Side-chain changes in a nanobody against ribosome-binding factor A

The target was ribosome-binding factor A from Mycoplasmatota, or possibly one domain of it.

Target sequence: MNKIQLQKKEKELMLNLSRIINDQVYKLKDTLVTVRDLRLSPSLDQAIVYVTFLDHENVNLEKLNSVKGFLKTELSQILPWRKIPNLIFKIDEVAKSAERIDRILDEIKKAE

Starting nanobody, numbered sequentially along the chain: QVQLQESGGGLVQAGGSLRLSCTASGRTSSIKVMGWFRQAPGKDREFVAAILWSSGSTDNAGSVKGRFTISRDNAKNTVYLQMNSLKPEDTAVYYCAAQPGLVIGMEELYDYWGQGTQVTVSS

In silico complex, binder last:
Amino acid sequence: MNKIQLQKKEKELMLNLSRIINDQVYKLKDTLVTVRDLRLSPSLDQAIVYVTFLDHENVNLEKLNSVKGFLKTELSQILPWRKIPNLIFKIDEVAKSAERIDRILDEIKKAE
Amino acid sequence: QVQLQESGGGLVQAGGSLRLSCTASGRTSSIKVMGWFRQAPGKDREFVAAILWSSGSTDNAGSVKGRFTISRDNAKNTVYLQMNSLKPEDTAVYYCAAQPGLVIGMEELYDYWGQGTQVTVSS
Repeated sequence: MNKIQLQKKEKELMLNLSRIINDQVYKLKDTLVTVRDLRLSPSLDQAIVYVTFLDHENVNLEKLNSVKGFLKTELSQILPWRKIPNLIFKIDEVAKSAERIDRILDEIKKAE
Repeated sequence: QVQLQESGGGLVQAGGSLRLSCTASGRTSSIKVMGWFRQAPGKDREFVAAILWSSGSTDNAGSVKGRFTISRDNAKNTVYLQMNSLKPEDTAVYYCAAQPGLVIGMEELYDYWGQGTQVTVSS
């Protein structure tokens, strides 16, 4: 699969996965979720989904991981792909580190 | 159906402040998230900020973090975007948007959109 075709599939998967999470993952009903990036293996075996949560990130990450089989099944009903990848949810640590640094700088400024 | 009406746009000098408002009307009971997007000339529309209606929890794009604050008035079905320390690169049409879901950064997931209000930051 060439690079352009892979990137198109990553965007398609990201959009459809986000819609299913919005519509059908009731365990997350009281938190904001940001899907930051998705990396799809060219073989379609795995997709790593990078997310951030406003709060309670470990609990909410476990909620997503607990339903990844359901998410794969729902994706199989809407994507015309030869196979649907296994989903691996990870916290986007780059975005998280940048936010933490900004908070620390803001707290230092307030203390001055 | 949900109708969104923005107000508060205008011309402001760099370093200045502006507050945008967005009032929702119609069948608003299904809305869980309201937010703001913006589109500069010749660029794609980008996420600015969102607020969870039930708790008031918020999230902002990195480019505006610390300068922009989203807030709400539940009694008026209104969200606000307070924009401080404005820069020329903040010049854009600002759109209010609303959705029944919780995934906030993708414009494709927002079902309802306002008409947009122009913000122009001079200098």

All structures and effects described here were computed, and none was measured in an experiment.

The first candidate combined Leu52Arg in CDR2 with Leu102Val and Leu109Ser in CDR3, and computed binding went down sharply. In the starting design, Leu52 lay against the target's Asp30 and Leu32, and Leu109 against its Ser18 and Arg19. Leu102 touched the target's Lys29 and used its backbone to hydrogen-bond with Asn22 and Val33. The variant could not be placed reliably, so its contacts were unknown, though losing three interface leucines probably cost nonpolar packing.

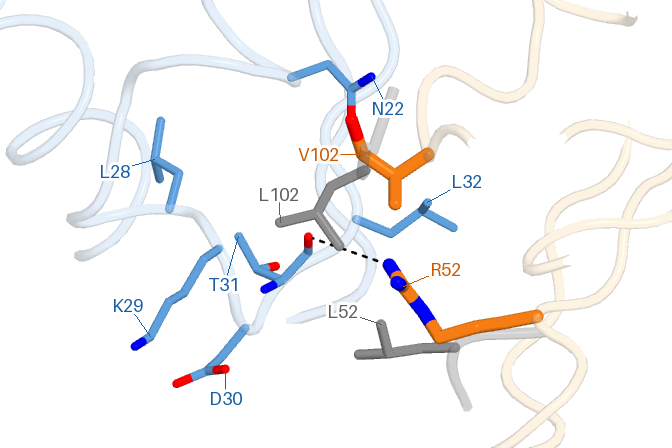
Leu102Val and Leu52Arg near target Asn22 and Leu28 to Leu32, with old side chains gray, new ones orange and target residues blue. Here and below, any dashes link polar atoms that lie close in one sampled model; a bond that most other predictions lack is treated as absent in the text.

Thr58Ile, Gly101Phe and Ile104Val together made the modelled interaction much weaker, with no dependable bound structure. Thr58 had only grazed the target's Leu32 and Leu54, and Gly101 its Asn22. Ile104 had covered the target's Leu32 while pairing backbones with Val33. A phenyl ring may not have fitted where glycine sat, and valine offered Leu32 less surface, but the changes could not be separated.

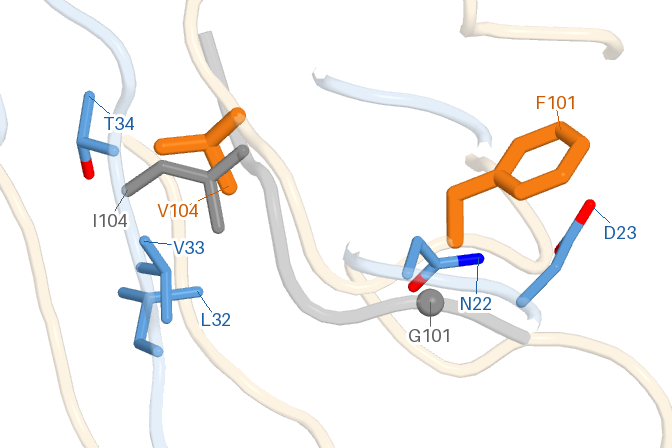
Ile104Val and Gly101Phe beside target Asn22, Asp23 and Leu32 to Thr34.

For Asp59Val, Val103Gly and Ile104Tyr, the predicted effect was strongly negative. Asp59 in CDR2 had been marginal to the target's Leu32 and Thr34, whereas Val103 had rested on its Ile21 and Asn22. Glycine removed that side chain altogether, and tyrosine put a large ring next door at 104. Either could have unsettled CDR3, although the model was too uncertain to show how.

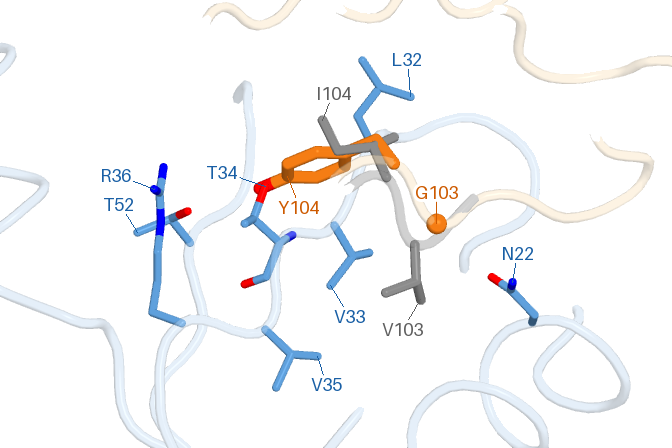
Ile104Tyr and Val103Gly, overlaid on the earlier pose, with target Asn22 and Leu32 to Arg36.

Computed binding also fell steeply with Leu52Tyr, Ser54Asp and Leu109Tyr, and no convincing pose emerged. Both leucines had packed against the target, where rigid rings may have been hard to accommodate. Ser54 had no consistent contact, but an aspartate there might have been repelled by the target's nearby Asp30.

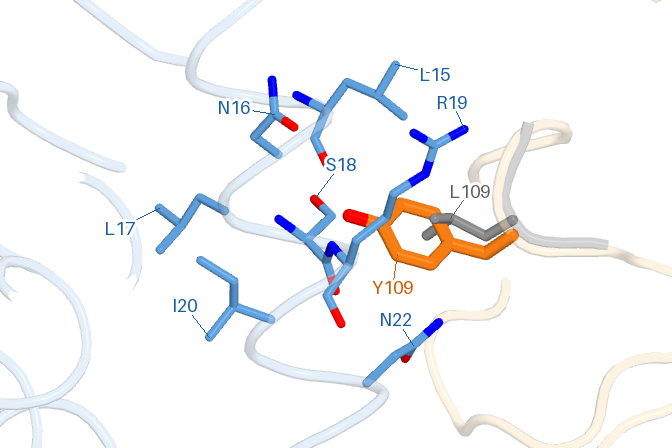
Leu109Tyr, overlaid on the earlier pose, with target Leu15 to Ile20 and Asn22.

Leu52Trp on its own weakened the modelled interaction. The leucine had fitted against the target's Asp30 and Leu32, while the tryptophan variant had no trustworthy placement. The likeliest reading was that this loop of the target suited a medium-sized aliphatic side chain better than a broad indole.

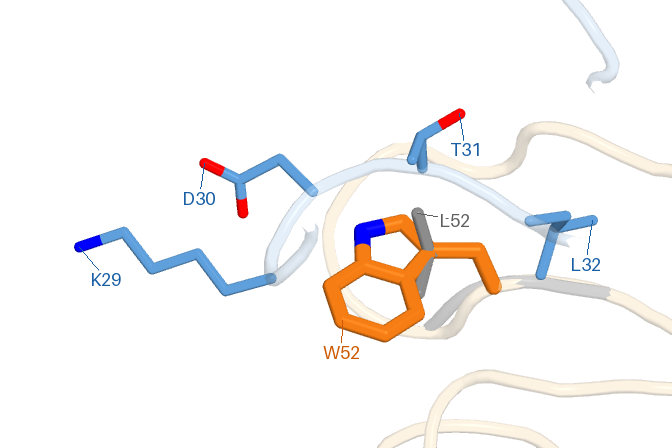
Leu52Trp, overlaid on the earlier pose, beside target Lys29 to Leu32.

The next candidate carried Leu52Val, Met106Leu and Leu109Ile, and its predicted effect was heavily negative. Met106 had leaned on the target's helical Met14 and Leu15, with Leu109 farther along the same helix. The new contacts could not be resolved. All three replacements were still hydrophobic, which suggested that reach and branching mattered at one or more of these sites.

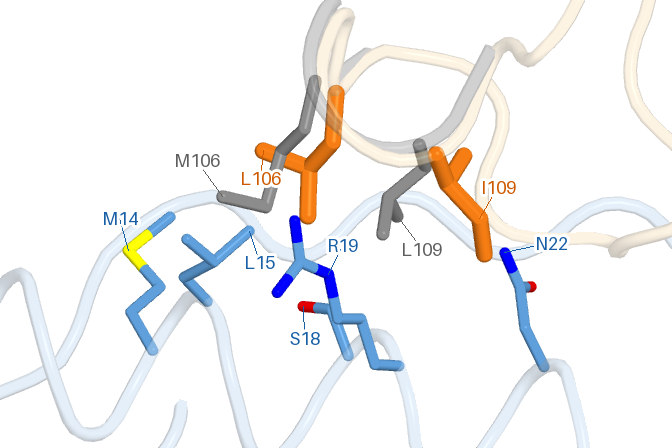
Leu109Ile and Met106Leu, overlaid on the earlier pose, with target Met14, Leu15, Ser18, Arg19 and Asn22.

With Ser54Gly alone, computed binding went down. This CDR2 serine had no persistent partner on the target, and the glycine variant gave no reliable pose, so the contacts did not explain the loss. Glycine may have loosened the loop.

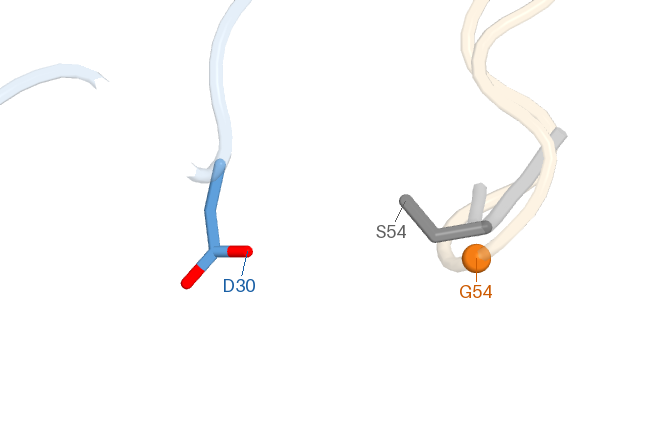
Ser54Gly near target Asp30.

The modelled interaction was weaker for Ala50Gly, Ile104Tyr and Leu109Val, again without a credible bound structure. Ala50 in CDR2 had just brushed the target's Leu32, on which Ile104 packed, so two changes altered the cover over that leucine. Valine at 109 also had less reach toward the target's Ser18 and Arg19.

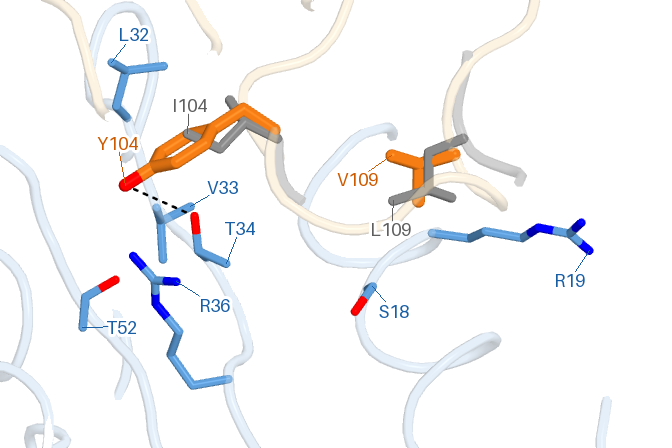
Ile104Tyr and Leu109Val with target Ser18, Arg19, Leu32 to Thr34, Arg36 and Thr52.

Thr58Ser had a positive predicted effect and became the running best. Serine skimmed the target's Leu32 and Leu54 just as threonine had, so the contacts gave no reason for the gain. Dropping the methyl group may have let CDR2 settle more comfortably.

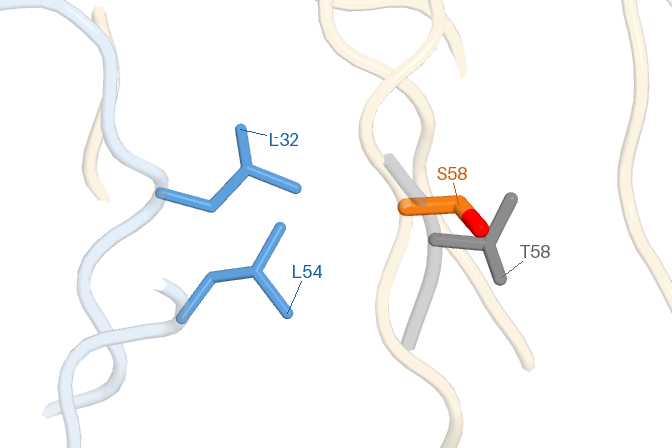
Thr58Ser beside target Leu32 and Leu54.

Adding Pro100Gly, Gly105Gln and Glu107Ala in CDR3 made the modelled interaction stronger, and all three were carried forward. None of the old residues had held a steady contact, and neither did Gly100 or Ala107. Gln105, however, lay along the target's Thr34 and Val35 and hydrogen-bonded to the Val35 backbone. A long side chain with an amide tip was well suited to such a strand edge. It was the visible addition, but altered loop flexibility at 100 or the loss of charge at 107 could also have contributed.

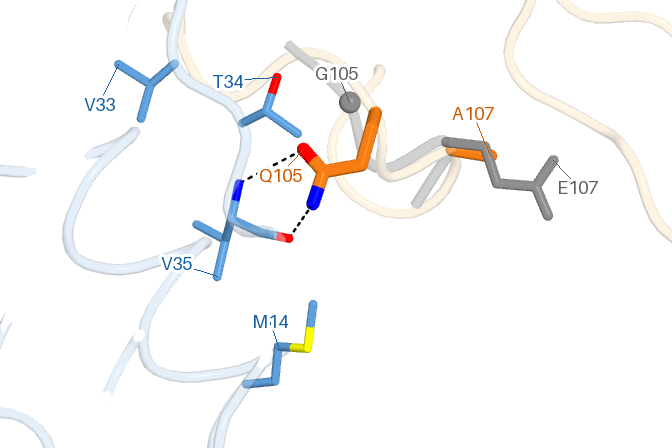
Gly105Gln and Glu107Ala with target Met14 and Val33 to Val35.

Leu109Ile, now by itself, lowered computed binding relative to the running best. Leucine had spanned the target's Ser18 and Arg19, whereas isoleucine kept only Arg19. The two are isomers, so branching closer to the backbone apparently fitted this stretch of helix less well.

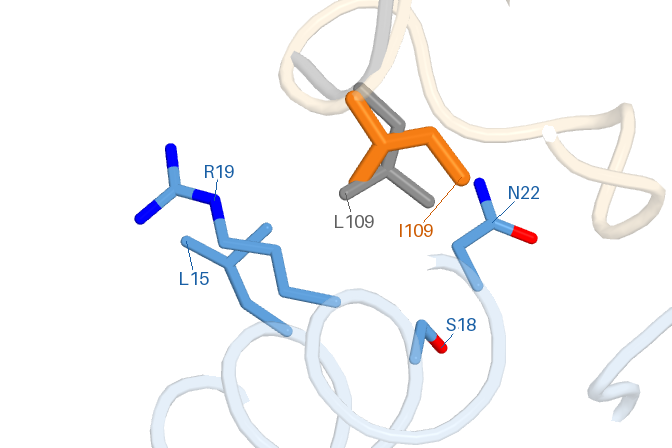
Leu109Ile against target Leu15, Ser18, Arg19 and Asn22.

The predicted effect of Val103Gln was large and negative. In the running best, Val103 nestled against the target's Asn22 and Val33, with a backbone hydrogen bond to Asn22. The glutamine variant could not be positioned with confidence. This spot between helix and strand probably had little room for a longer, polar side chain.

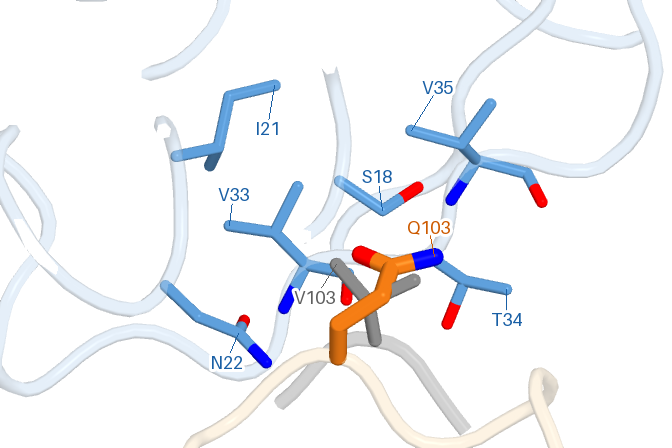
Val103Gln among target Ser18, Ile21, Asn22 and Val33 to Val35.

Ser57Tyr, Ser58Thr and Ile104Ser sent computed binding far down and left the pose undetermined. Ser57 had been only lightly in touch with the target's Leu32, Leu54 and Asp55, and threonine at 58 undid the earlier favorable change. Serine at 104 removed most of a hydrophobic partner for the target's Leu32, a plausible cost that this combination did not isolate.

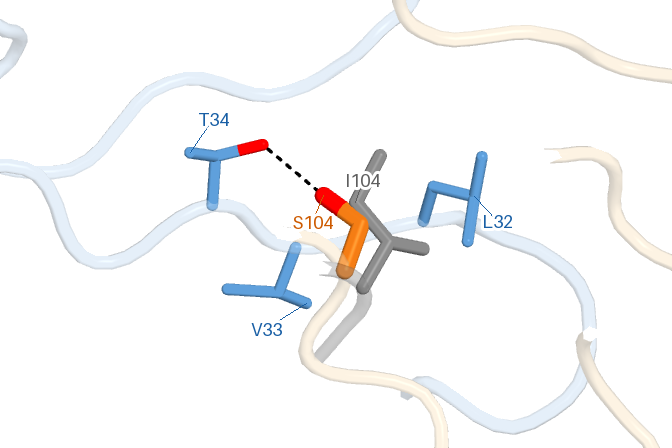
Ile104Ser beside target Leu32 to Thr34.

Gly101Arg alone left the modelled interaction much weaker, with no secure placement. Glycine had made only glancing contact with the target's Asn22. As may have happened with phenylalanine earlier, a large side chain could have crowded the helix or disturbed a loop shape that depended on glycine.

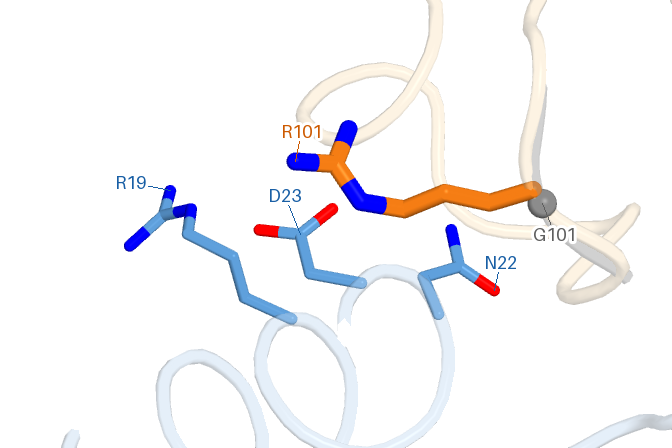
Gly101Arg, overlaid on the earlier pose, near target Arg19, Asn22 and Asp23.

Computed binding went up with Met106Phe, which became the running best. The methionine had by then been packing only on the target's Leu15, while phenylalanine reached Met14, Leu15 and Ser18. Its broad ring seemed to cover this largely nonpolar helix face more fully. Elsewhere, the binder's Lys32 in CDR1 gained a salt bridge to the target's Asp30, Leu52 picked up Thr31, and Val103 picked up Ser18, suggesting that the whole nanobody sat more snugly.

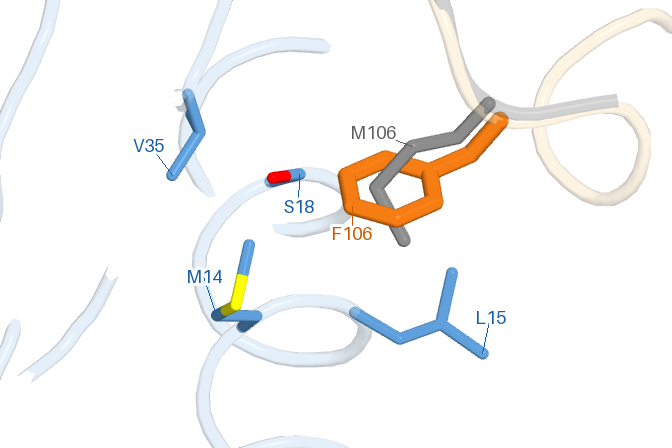
Met106Phe against target Met14, Leu15, Ser18 and Val35.

Ile104Leu had a strongly negative predicted effect. Like isoleucine, leucine packed on the target's Leu32 and kept the backbone pairing with Val33, so the local contacts did not account for the drop. The binder's own Val33 now touched the target's Leu32, and the salt bridge from Lys32 to Asp30 was lost. Isoleucine's branching may have favored the strand-like backbone and held the neighboring loops in register.

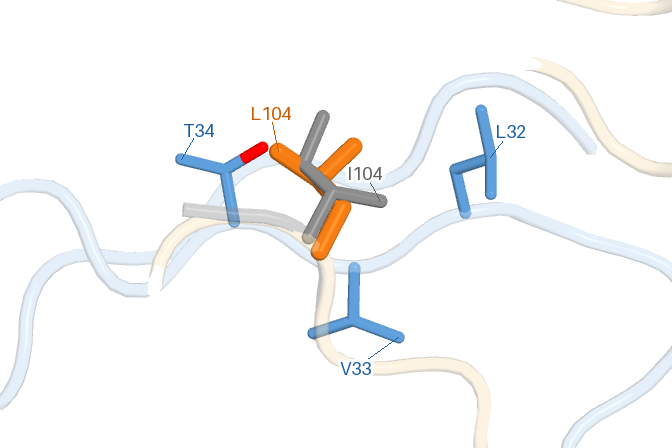
Ile104Leu beside target Leu32 to Thr34.

With Lys32Tyr, Leu102Phe and Ile104Trp, the modelled interaction became far weaker. Tyr32 packed on the target's Lys29 and exchanged the Asp30 salt bridge for a hydrogen bond. Phe102 spread over the target's Ile21, Asn22, Leu28, Lys29 and Val33 and kept the bond to Asn22. Yet both 102 and 104 lost their backbone pairing with Val33, and Trp104 left Leu32, scarcely reaching Thr34. In CDR2, Leu52 came off the target's Asp30 and Thr31, and Ser54 lost a hydrogen bond to Asp30. Although the binder's Leu109 gained contact with Asn22, the added packing apparently could not repay those losses.

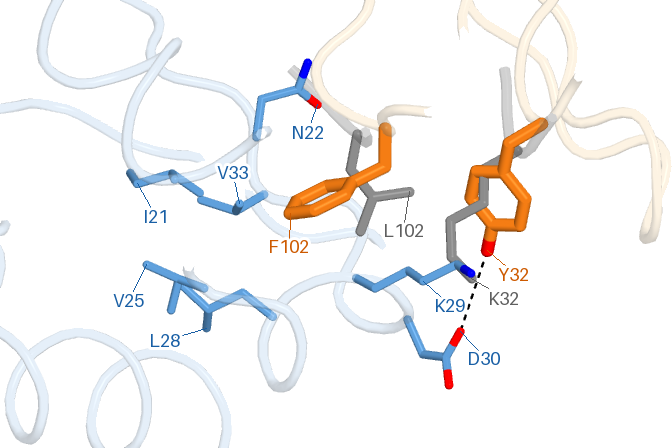
Leu102Phe and Lys32Tyr with target Ile21, Asn22, Val25, Leu28 to Asp30 and Val33.

When Ser54Gly was tried on the running best, computed binding went down. Here the serine hydrogen-bonded to the target's Asp30. Glycine made no stable contact, and the salt bridge from the binder's Lys32 disappeared too. The hydroxyl may have helped organize the contacts around Asp30, although the earlier loss without a steady bond hinted at a role in loop shape as well.

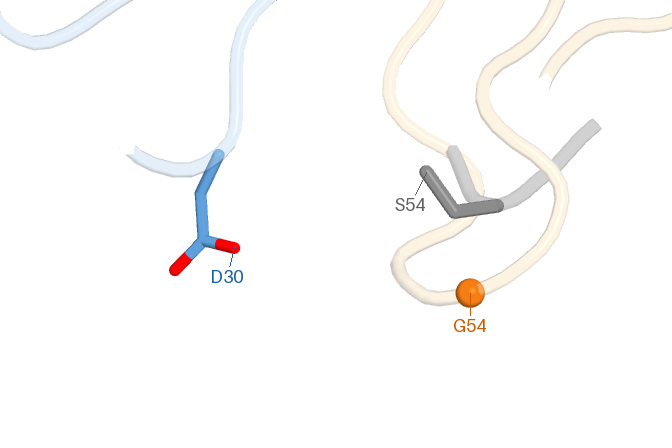
Ser54Gly next to target Asp30.

The best design overall carried Thr58Ser, Pro100Gly, Gly105Gln, Met106Phe and Glu107Ala. Its computed binding was far stronger than that of the start, and its interface was predicted with moderate confidence.

Final nanobody: QVQLQESGGGLVQAGGSLRLSCTASGRTSSIKVMGWFRQAPGKDREFVAAILWSSGSSDNAGSVKGRFTISRDNAKNTVYLQMNSLKPEDTAVYYCAAQGGLVIQFAELYDYWGQGTQVTVSS

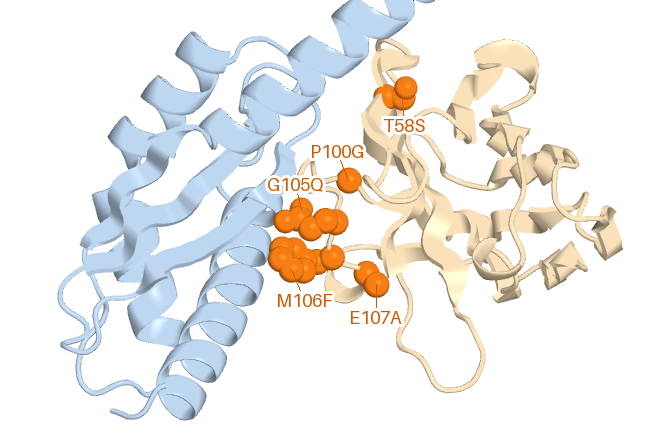
The whole final complex, with the target pale blue, the binder pale orange and side chains that differ from the start as orange spheres.

Against this target, the predictions favored a CDR3 that paired with a strand while covering the adjacent helix. The backbones of Leu102 and Ile104 bonded to the target's Val33, and Gln105, introduced with two other changes, extended that grip to Val35. The target's Asn22 made hydrogen bonds with Gln99 and the backbones of 102 and 103. The preferred side chains were glycine at 101, compact nonpolar valine at 103, isoleucine at 104 over the target's Leu32, and phenylalanine at 106 with leucine at 109 along the helix from Met14 to Arg19.

Around the target's Asp30, the models favored leucine at 52, a hydroxyl at 54 and a positive charge at 32, with serine preferred to threonine at the peripheral position 58. The target's Glu99 formed a salt bridge with framework Lys65 but also lay near the binder's like-charged Asp59, and neither binder position was tested alone. The predictions argued against bulk at 52 or 101, a long polar residue at 103, glycine at 54, and exchanging leucine and isoleucine at 104 or 109. Aromatic bulk was favored at 106 on the helix face, but not in the combination that broke the backbone pairing with Val33.